Scientist: This site on a bacterial purine nucleoside phosphorylase mixes acidic side chains, lysines and exposed backbone across helices and loops. How does an antibody Fv complement such a polar surface?

The target is: MIFDFSDKINQNGLKLIFSNAEESSILTKKSIVSMVQTHSTNIEMVNNKKLAYSNVDGIFSCNKNYALQVKTADCLPIFFVHEHENIFGVIHAGWKGLKNGIISKSSNLLKNHINDFNEITAFIGPSISQKNYEVKNEFIDYFGNKFIDKVEDKFFCNLKGVASSQLQKIGVKNIIDCNQCTYENNNYHSYRRNKTSKRMTGLIYYE

The starting heavy and light variable domains are: VH: EVQLVESGGVLVKPGGSLKLSCAASGFTFSKYNMSWVRQTPEKRLEWVATIRSRRGKTYYTDDVKGRFTVSRDNARNNLFLQMSHLRSEDTGIYYCSRALQGDVLEFWGRGTTLTVSS VL: DIQMTQSPTSLSVSVGETVTITCRISENVRLFLAWYQQKEGKSPQLLVYAADVLEDGVPSRFSGSGSGTQYSLKINSLQSEDFGNYYCQHNYKKPWTFGGGTKVEIK

Folding the sequences together gives this model.
Amino acid sequence: MIFDFSDKINQNGLKLIFSNAEESSILTKKSIVSMVQTHSTNIEMVNNKKLAYSNVDGIFSCNKNYALQVKTADCLPIFFVHEHENIFGVIHAGWKGLKNGIISKSSNLLKNHINDFNEITAFIGPSISQKNYEVKNEFIDYFGNKFIDKVEDKFFCNLKGVASSQLQKIGVKNIIDCNQCTYENNNYHSYRRNKTSKRMTGLIYYE
Amino acid sequence: EVQLVESGGVLVKPGGSLKLSCAASGFTFSKYNMSWVRQTPEKRLEWVATIRSRRGKTYYTDDVKGRFTVSRDNARNNLFLQMSHLRSEDTGIYYCSRALQGDVLEFWGRGTTLTVSS
Amino acid sequence: DIQMTQSPTSLSVSVGETVTITCRISENVRLFLAWYQQKEGKSPQLLVYAADVLEDGVPSRFSGSGSGTQYSLKINSLQSEDFGNYYCQHNYKKPWTFGGGTKVEIK
């Protein structure tokens, strides 16, 4: 099943799609760049000799001939596009990546290529919602009370809110949330729902 | 070292015209958004205008729309503010500023003083 | 236009005291807030941006905090060079507006 979010970003030729198929059913003529994600903060700029990056949770490209791939099952896929420059990217952001600064590292990479973050759009793809993301109280120490909801004796973390706040702090004003919960919608793979090894495949590319 | 030096501020009668300049050095001027900010005699700060590095798109505070034009010469590292139909309320010190991340007014020049009086 | 209300308008303080300046804003500016210092006869200088990020070269006795519609600048153990005017400014949406300023002067 294909989930097409391309129209959420007003940019000609941009494709932003997800698939729940075990093997990707997404057909593109672009060379696909992939990651072996480890919940790190490691981010790479794509070069023309390498299409697979081990121990990397973020990839960026200045070349629109590449399609950038992310795998998720509840963690945040955050896509970055620029209004005019040939730079775009995707990061895999779980609670570890957010706590350890993957968004700040994305800013440091982006600053090497652009000086105006008003022209960046960040898109948060399908991921787990606060009401389904039960955590331990130590998350208050990680992210502060603002993003933690206490219901009875349980704590629930707003990872999308954490990411949005961090994106705002680096100067990104245009933040789009697809408002899709991977736990609630059974068409998405969710580790929290049933401990699945299956992953959603997200792709961003220009046609 | 980043340097911003404004010039051209003088005494002008109401209804007059004037062009302010800002000479920039110590950075790649063409890559940065640039802004004009003024400070009134009462010490209030007011954003006046911004010109983007990319495609030169311009933005103005409402008070100056149709009267002021911001422009840049990337080859000569100069920022300009062309002013017309000057009013006494335009009196102040005019600063040019270089943006951090597009919108943060990080570096400010020394200022040039405009007085609009009879 | 987003309105910015700074308090207090002025402070008379001694070296070594802790100072807090507050900026209240007419709408949520989502952390897009900066603080400036202006010493007598000088141009403004950036102290803090993004609500709590200290500009390079600014002493650690300065700190910013807040969110939404209320933000603060704190000066711990004020030094003699810290006297002057302080301004908050939002850069959330145009027009960008400044607070009215806070004069910090020697007691």

Colleague: Every structure and outcome here is a computed prediction, untested by experiment. Numbering runs sequentially along each chain. Initially, the heavy chain sits mainly against target N115 to E119, and the light chain against target Q168 to K173.

Scientist: What happens with R to H at heavy position 54, plus L to S at light position 31?

Colleague: Predicted binding is reduced. Heavy R54, in CDR-H2, lies against target H84 and forms a salt bridge with E85, while light L31, in CDR-L1, rests on target K169. The variant has no reliable placement. Losing either charge or nonpolar surface could be responsible.

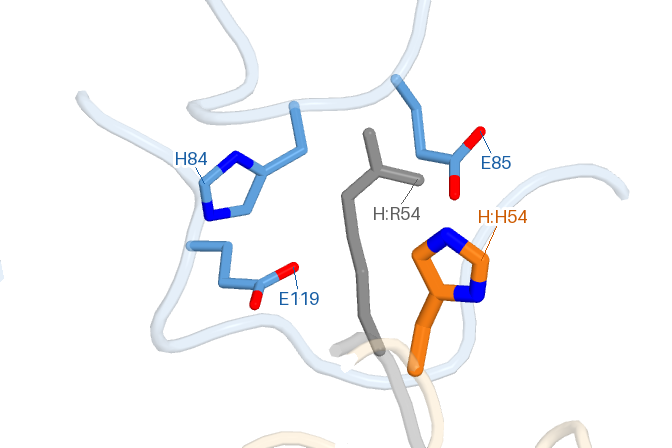
Heavy R54H overlaid on the earlier pose near target H84, E85 and E119, with old side chains gray, new ones orange and target residues blue. The close-ups each come from a single predicted structure, whose polar contacts are dashed; the text goes by what most predictions agree on, which may be fewer bonds.

Scientist: And D to N at heavy position 103?

Colleague: That is predicted to weaken binding. This CDR-H3 aspartate hydrogen-bonds to target N118 and pairs with K173, though it sits near the like-charged D116. With asparagine, the docking becomes uncertain, suggesting that the salt bridge outweighs the repulsion.

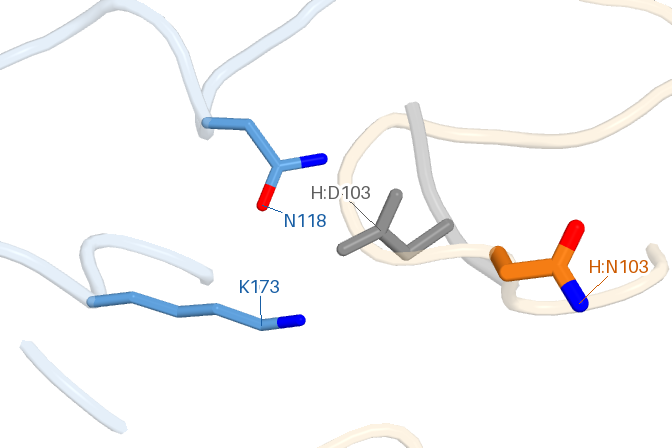
Heavy D103N overlaid on the earlier pose, with target N118 and K173.

Scientist: What about R to G at light position 30?

Colleague: Predicted affinity increases greatly, making this design the current lead. The CDR-L1 arginine only grazes target Q168 and K173. Glycine still brushes Q168, while neighboring light L31 gains packing against target S165 and Q168, plus a backbone hydrogen bond to Q168. Removing a bulky positive group near a lysine may let the loop settle closer.

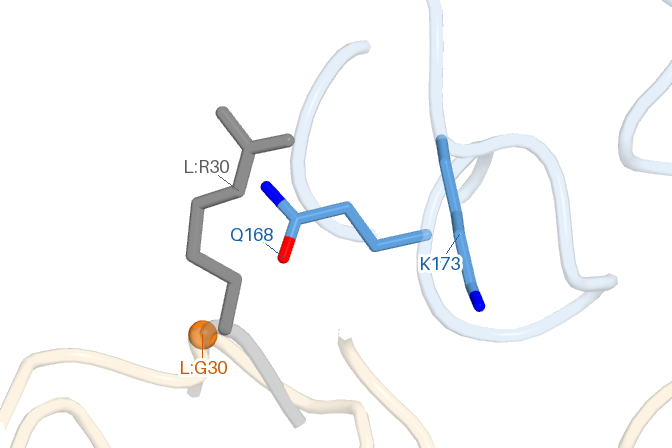
Light R30G beside target Q168 and K173.

Scientist: How does A to Q at light position 50 compare?

Colleague: Predicted binding is much weaker. The CDR-L2 alanine nestles against target K169, and with glutamine no dependable pose emerges. There is probably too little room for it.

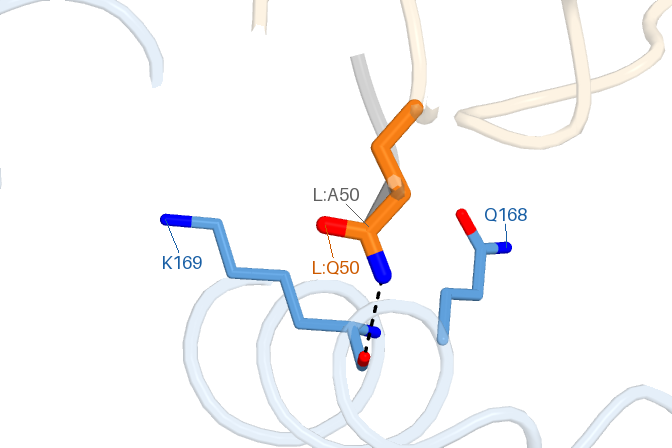
Light A50Q beside target Q168 and K169.

Scientist: And N to W at light position 91?

Colleague: Predicted affinity decreases. This CDR-L3 position keeps its backbone hydrogen bond to target K173, and tryptophan adds packing against that lysine, while light F32 loses contact with target G171. The large ring may crowd its neighbors despite the added contact.

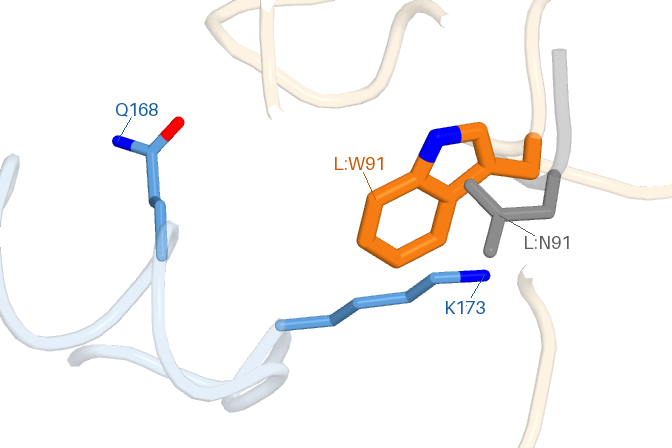
Light N91W beside target Q168 and K173.

Scientist: What does D to N at heavy position 103 do with light G30 present?

Colleague: It is predicted to weaken binding sharply. Aspartate still engages target N118 and K173, whereas the neutral amide leaves the complex unresolved.

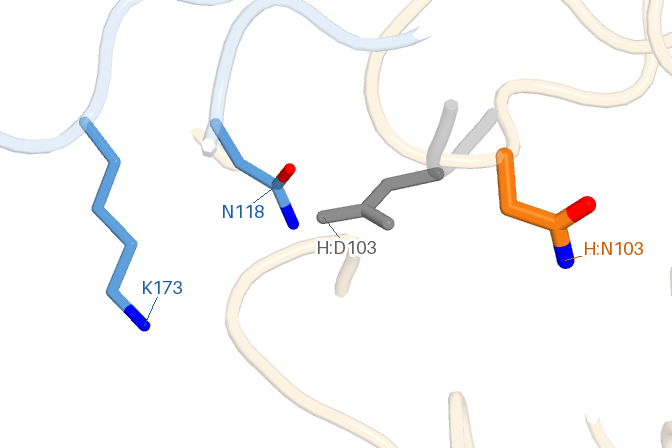
Heavy D103N beside target N118 and K173.

Scientist: What about R to K at both heavy positions 52 and 54?

Colleague: Predicted binding is greatly improved, and both mutations join the current lead. Heavy K52 keeps the salt bridges to target D116 and E119. Heavy K54 keeps the one to E85 but gives up packing against H84. Lysine's slimmer tip may suit this acidic patch, though the contacts don't explain the gain or divide the credit.

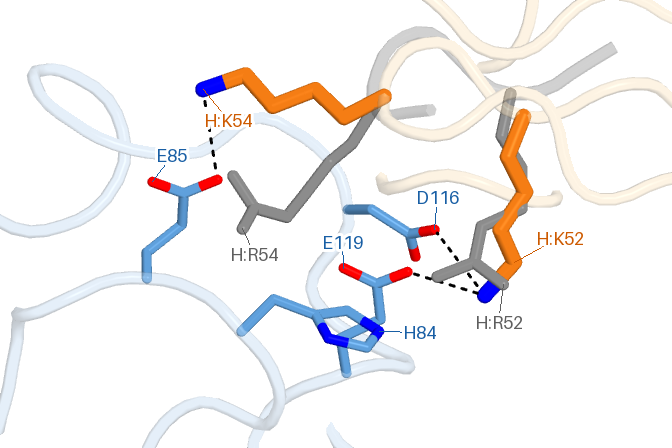
Heavy R52K and R54K with target H84, E85, D116 and E119.

Scientist: Take Y to H at heavy position 32, with L to E at light position 31.

Colleague: Predicted affinity decreases steeply. Heavy Y32, in CDR-H1, only skims target N115, but light L31 fits against target S165, Q168 and K169. The variant finds no convincing arrangement. Putting a carboxylate into that packed spot may be costly, although the heavy mutation could contribute.

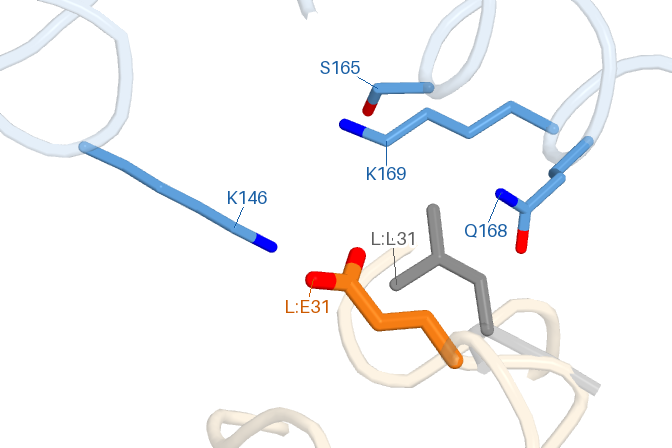
Light L31E overlaid on the earlier pose, with target K146, S165, Q168 and K169.

Scientist: And D to N at heavy position 103, alongside the new lysines?

Colleague: Predicted binding is again much weaker. Here aspartate also packs against target N118, besides bonding to it and K173, and asparagine yields no trustworthy pose. Their shapes are so similar that charge is the likely difference.

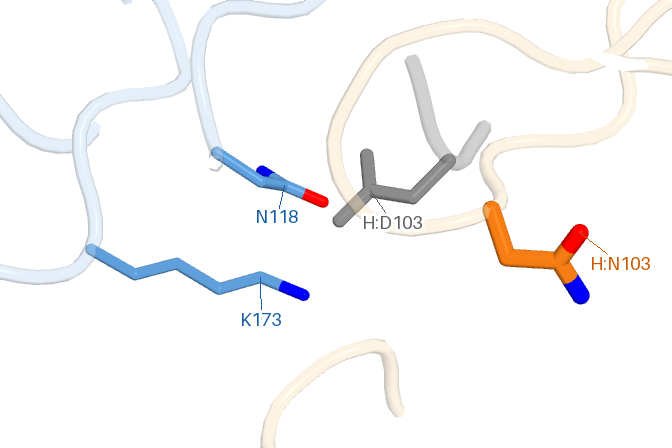
Heavy D103N overlaid on the earlier pose, with target N118 and K173.

Scientist: How about K to R at heavy position 31?

Colleague: This is predicted to strengthen binding, so the current lead takes it on. The CDR-H1 lysine hardly reaches target N115, whereas arginine lies against it. The broad guanidinium group plausibly offers the amide more surface.

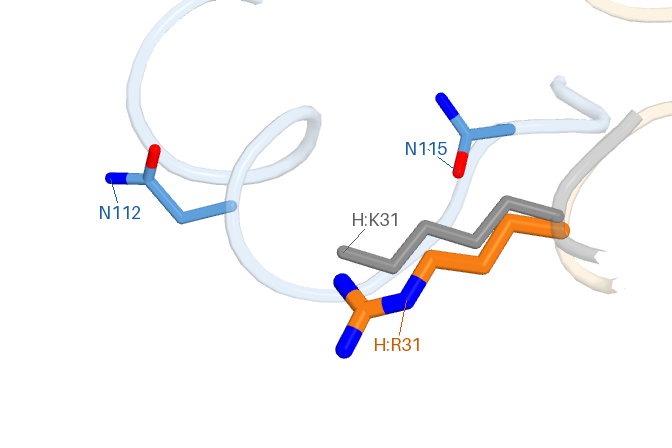
Heavy K31R beside target N112 and N115.

Scientist: What follows from Q to M at heavy position 101, with F to N at light position 32?

Colleague: Predicted binding is greatly reduced. Heavy Q101, in CDR-H3, hydrogen-bonds to the backbone of target K169, I170 and G171, and its own backbone pairs with F117. Light F32 covers target Q168, G171 and K173. The variant cannot be placed with confidence. Methionine lacks the amide and asparagine lacks the ring, so either could matter.

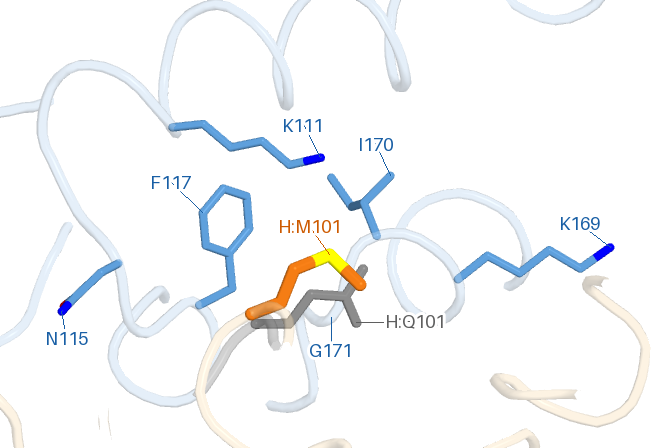
Heavy Q101M with target K111, N115, F117, K169, I170 and G171.

Scientist: And Q to P at heavy position 101 alone?

Colleague: Predicted affinity decreases sharply, with no settled pose. Proline removes both the side-chain amide and the backbone NH, and constrains the loop, probably dismantling glutamine's hydrogen-bond network.

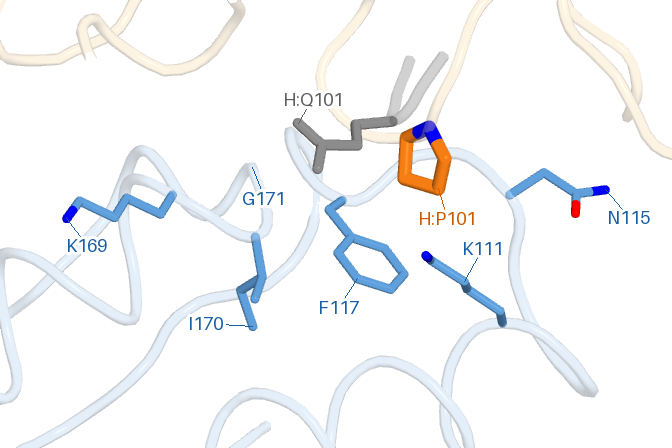
Heavy Q101P with target K111, N115, F117, K169, I170 and G171.

Scientist: What about E to D at heavy position 106?

Colleague: Predicted binding is far weaker. Neither residue makes lasting contact with the target, yet the pose shifts, and heavy Q101 loses its hold on target K169 and I170. The longer glutamate may support the shape of CDR-H3.

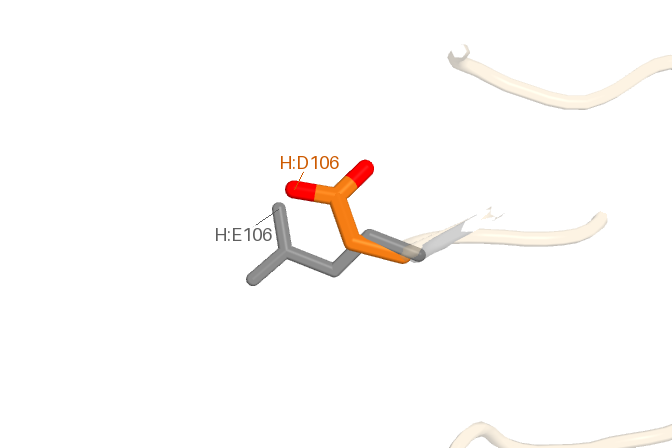
Heavy E106D, with the old binder overlaid on the new pose and no target residue close enough to draw.

Scientist: And K to Y at light position 94?

Colleague: That is predicted to weaken binding substantially. This CDR-L3 position stays off the target in both designs. However, heavy K52 loses its salt bridge to target E119, and heavy Q101 loses its bond to K169 and packing against G171. The effect seems indirect, perhaps passing between the chains.

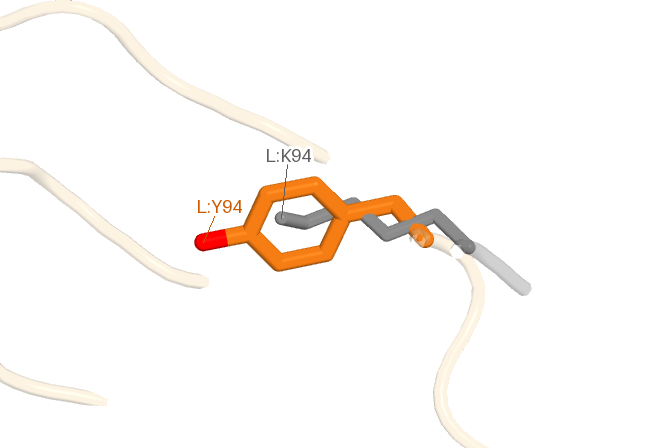
Light K94Y, with no target residue close enough to draw.

Scientist: Consider D to P at light position 52, with Y to F at light position 92.

Colleague: Predicted affinity decreases greatly. Light D52 forms a salt bridge with target K169, and light Y92 bonds to target K173 through its backbone. The new binding geometry is uncertain. Phenylalanine could keep a backbone bond, so proline is the likelier cause, though neither mutation is isolated.

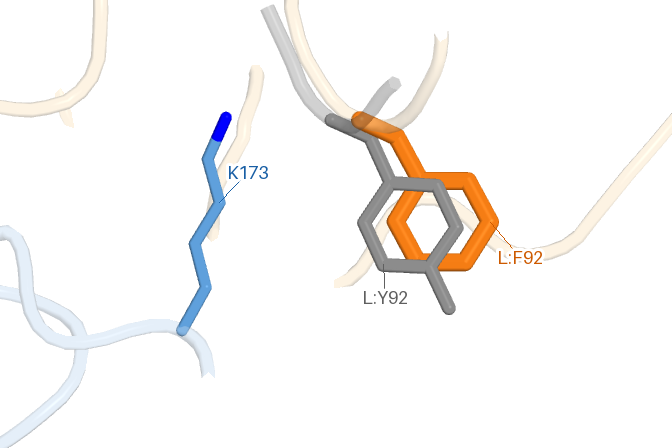
Light Y92F overlaid on the earlier pose, with target K173.

Scientist: What does Y to S at heavy position 32 do?

Colleague: Predicted binding is reduced. The faint contact with target N115 disappears. Heavy K52, S53 and R55 gain contacts with target D116, N115 and E119 respectively, but heavy Q101 loses hydrogen bonds to target F117, K169 and I170. The tyrosine may help position CDR-H3.

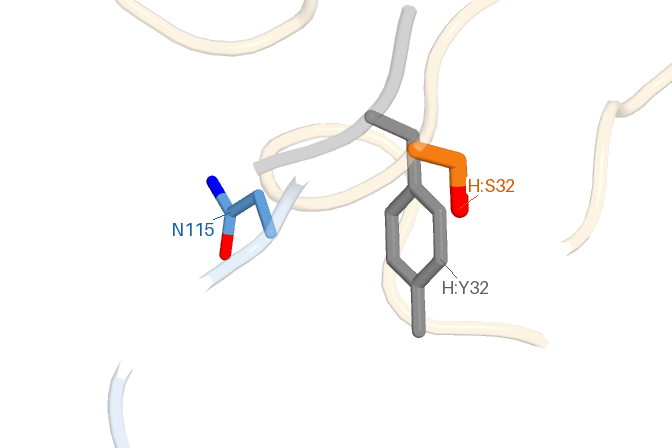
Heavy Y32S beside target N115.

Scientist: And L to V at light position 33, with N to Y at light position 91?

Colleague: Predicted binding is stronger, and both mutations are kept. Position 33 stays clear of the target, and light Y91 retains the backbone bond to target K173. Light F32 loses contact with target G171, as it does with tryptophan at 91, so that loss alone can't explain either outcome. Internal packing may improve, but the contacts don't show why the pair helps.

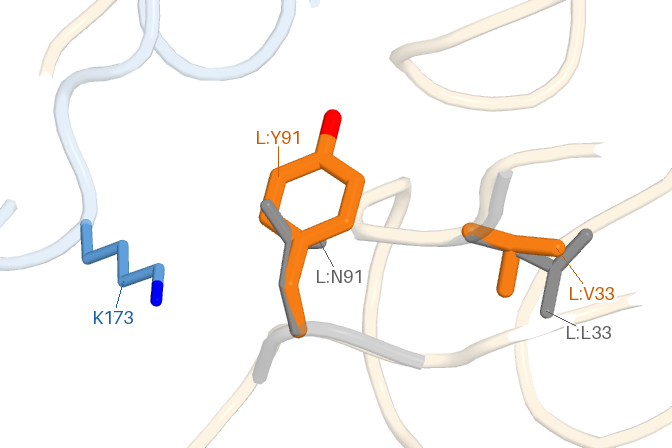
Light N91Y and L33V with target K173.

Scientist: Which design is best overall?

Colleague: That last one, with far stronger predicted binding than the start and a confidently modelled interface. It carries heavy R31, K52 and K54, and light G30, V33 and Y91.

Its sequences are: VH: EVQLVESGGVLVKPGGSLKLSCAASGFTFSRYNMSWVRQTPEKRLEWVATIKSKRGKTYYTDDVKGRFTVSRDNARNNLFLQMSHLRSEDTGIYYCSRALQGDVLEFWGRGTTLTVSS VL: DIQMTQSPTSLSVSVGETVTITCRISENVGLFVAWYQQKEGKSPQLLVYAADVLEDGVPSRFSGSGSGTQYSLKINSLQSEDFGNYYCQHYYKKPWTFGGGTKVEIK

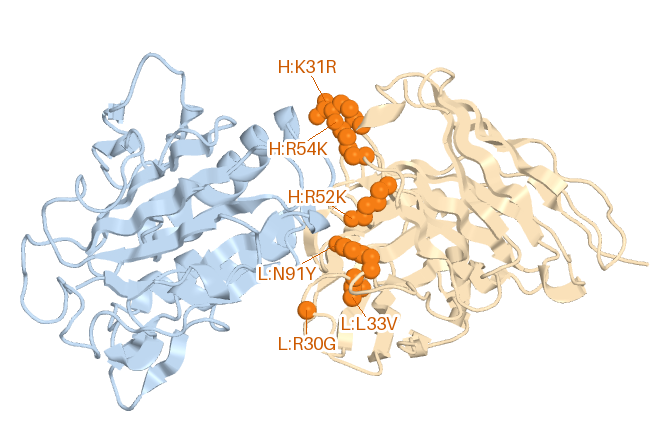
The final complex, with the target pale blue, the binder pale orange and side chains that differ from the start as orange spheres.

Scientist: So what does this target want from a binder?

Colleague: The predictions favor a CDR-H3 with glutamine at heavy 101 bonding to exposed target backbone, and aspartate at heavy 103 meeting target N118 and K173. They favor arginine at heavy 31 against target N115, and lysines at heavy 52 and 54 by the acidic patch, although only K52 retains its salt bridges in the final model.

On the light chain, they favor glycine at 30, nonpolar L31 and F32 against the target's Q168 region, and small A50 and acidic D52 beside target K169. Light 91 and 92 hold target K173 through their backbones.

They disfavor neutralizing heavy 103, proline at heavy 101, glutamine at light 50 and tryptophan at light 91. Heavy Y32, heavy E106 and light K94 also appear best preserved, since replacing them disturbs the modelled interface despite their making little or no contact with the target.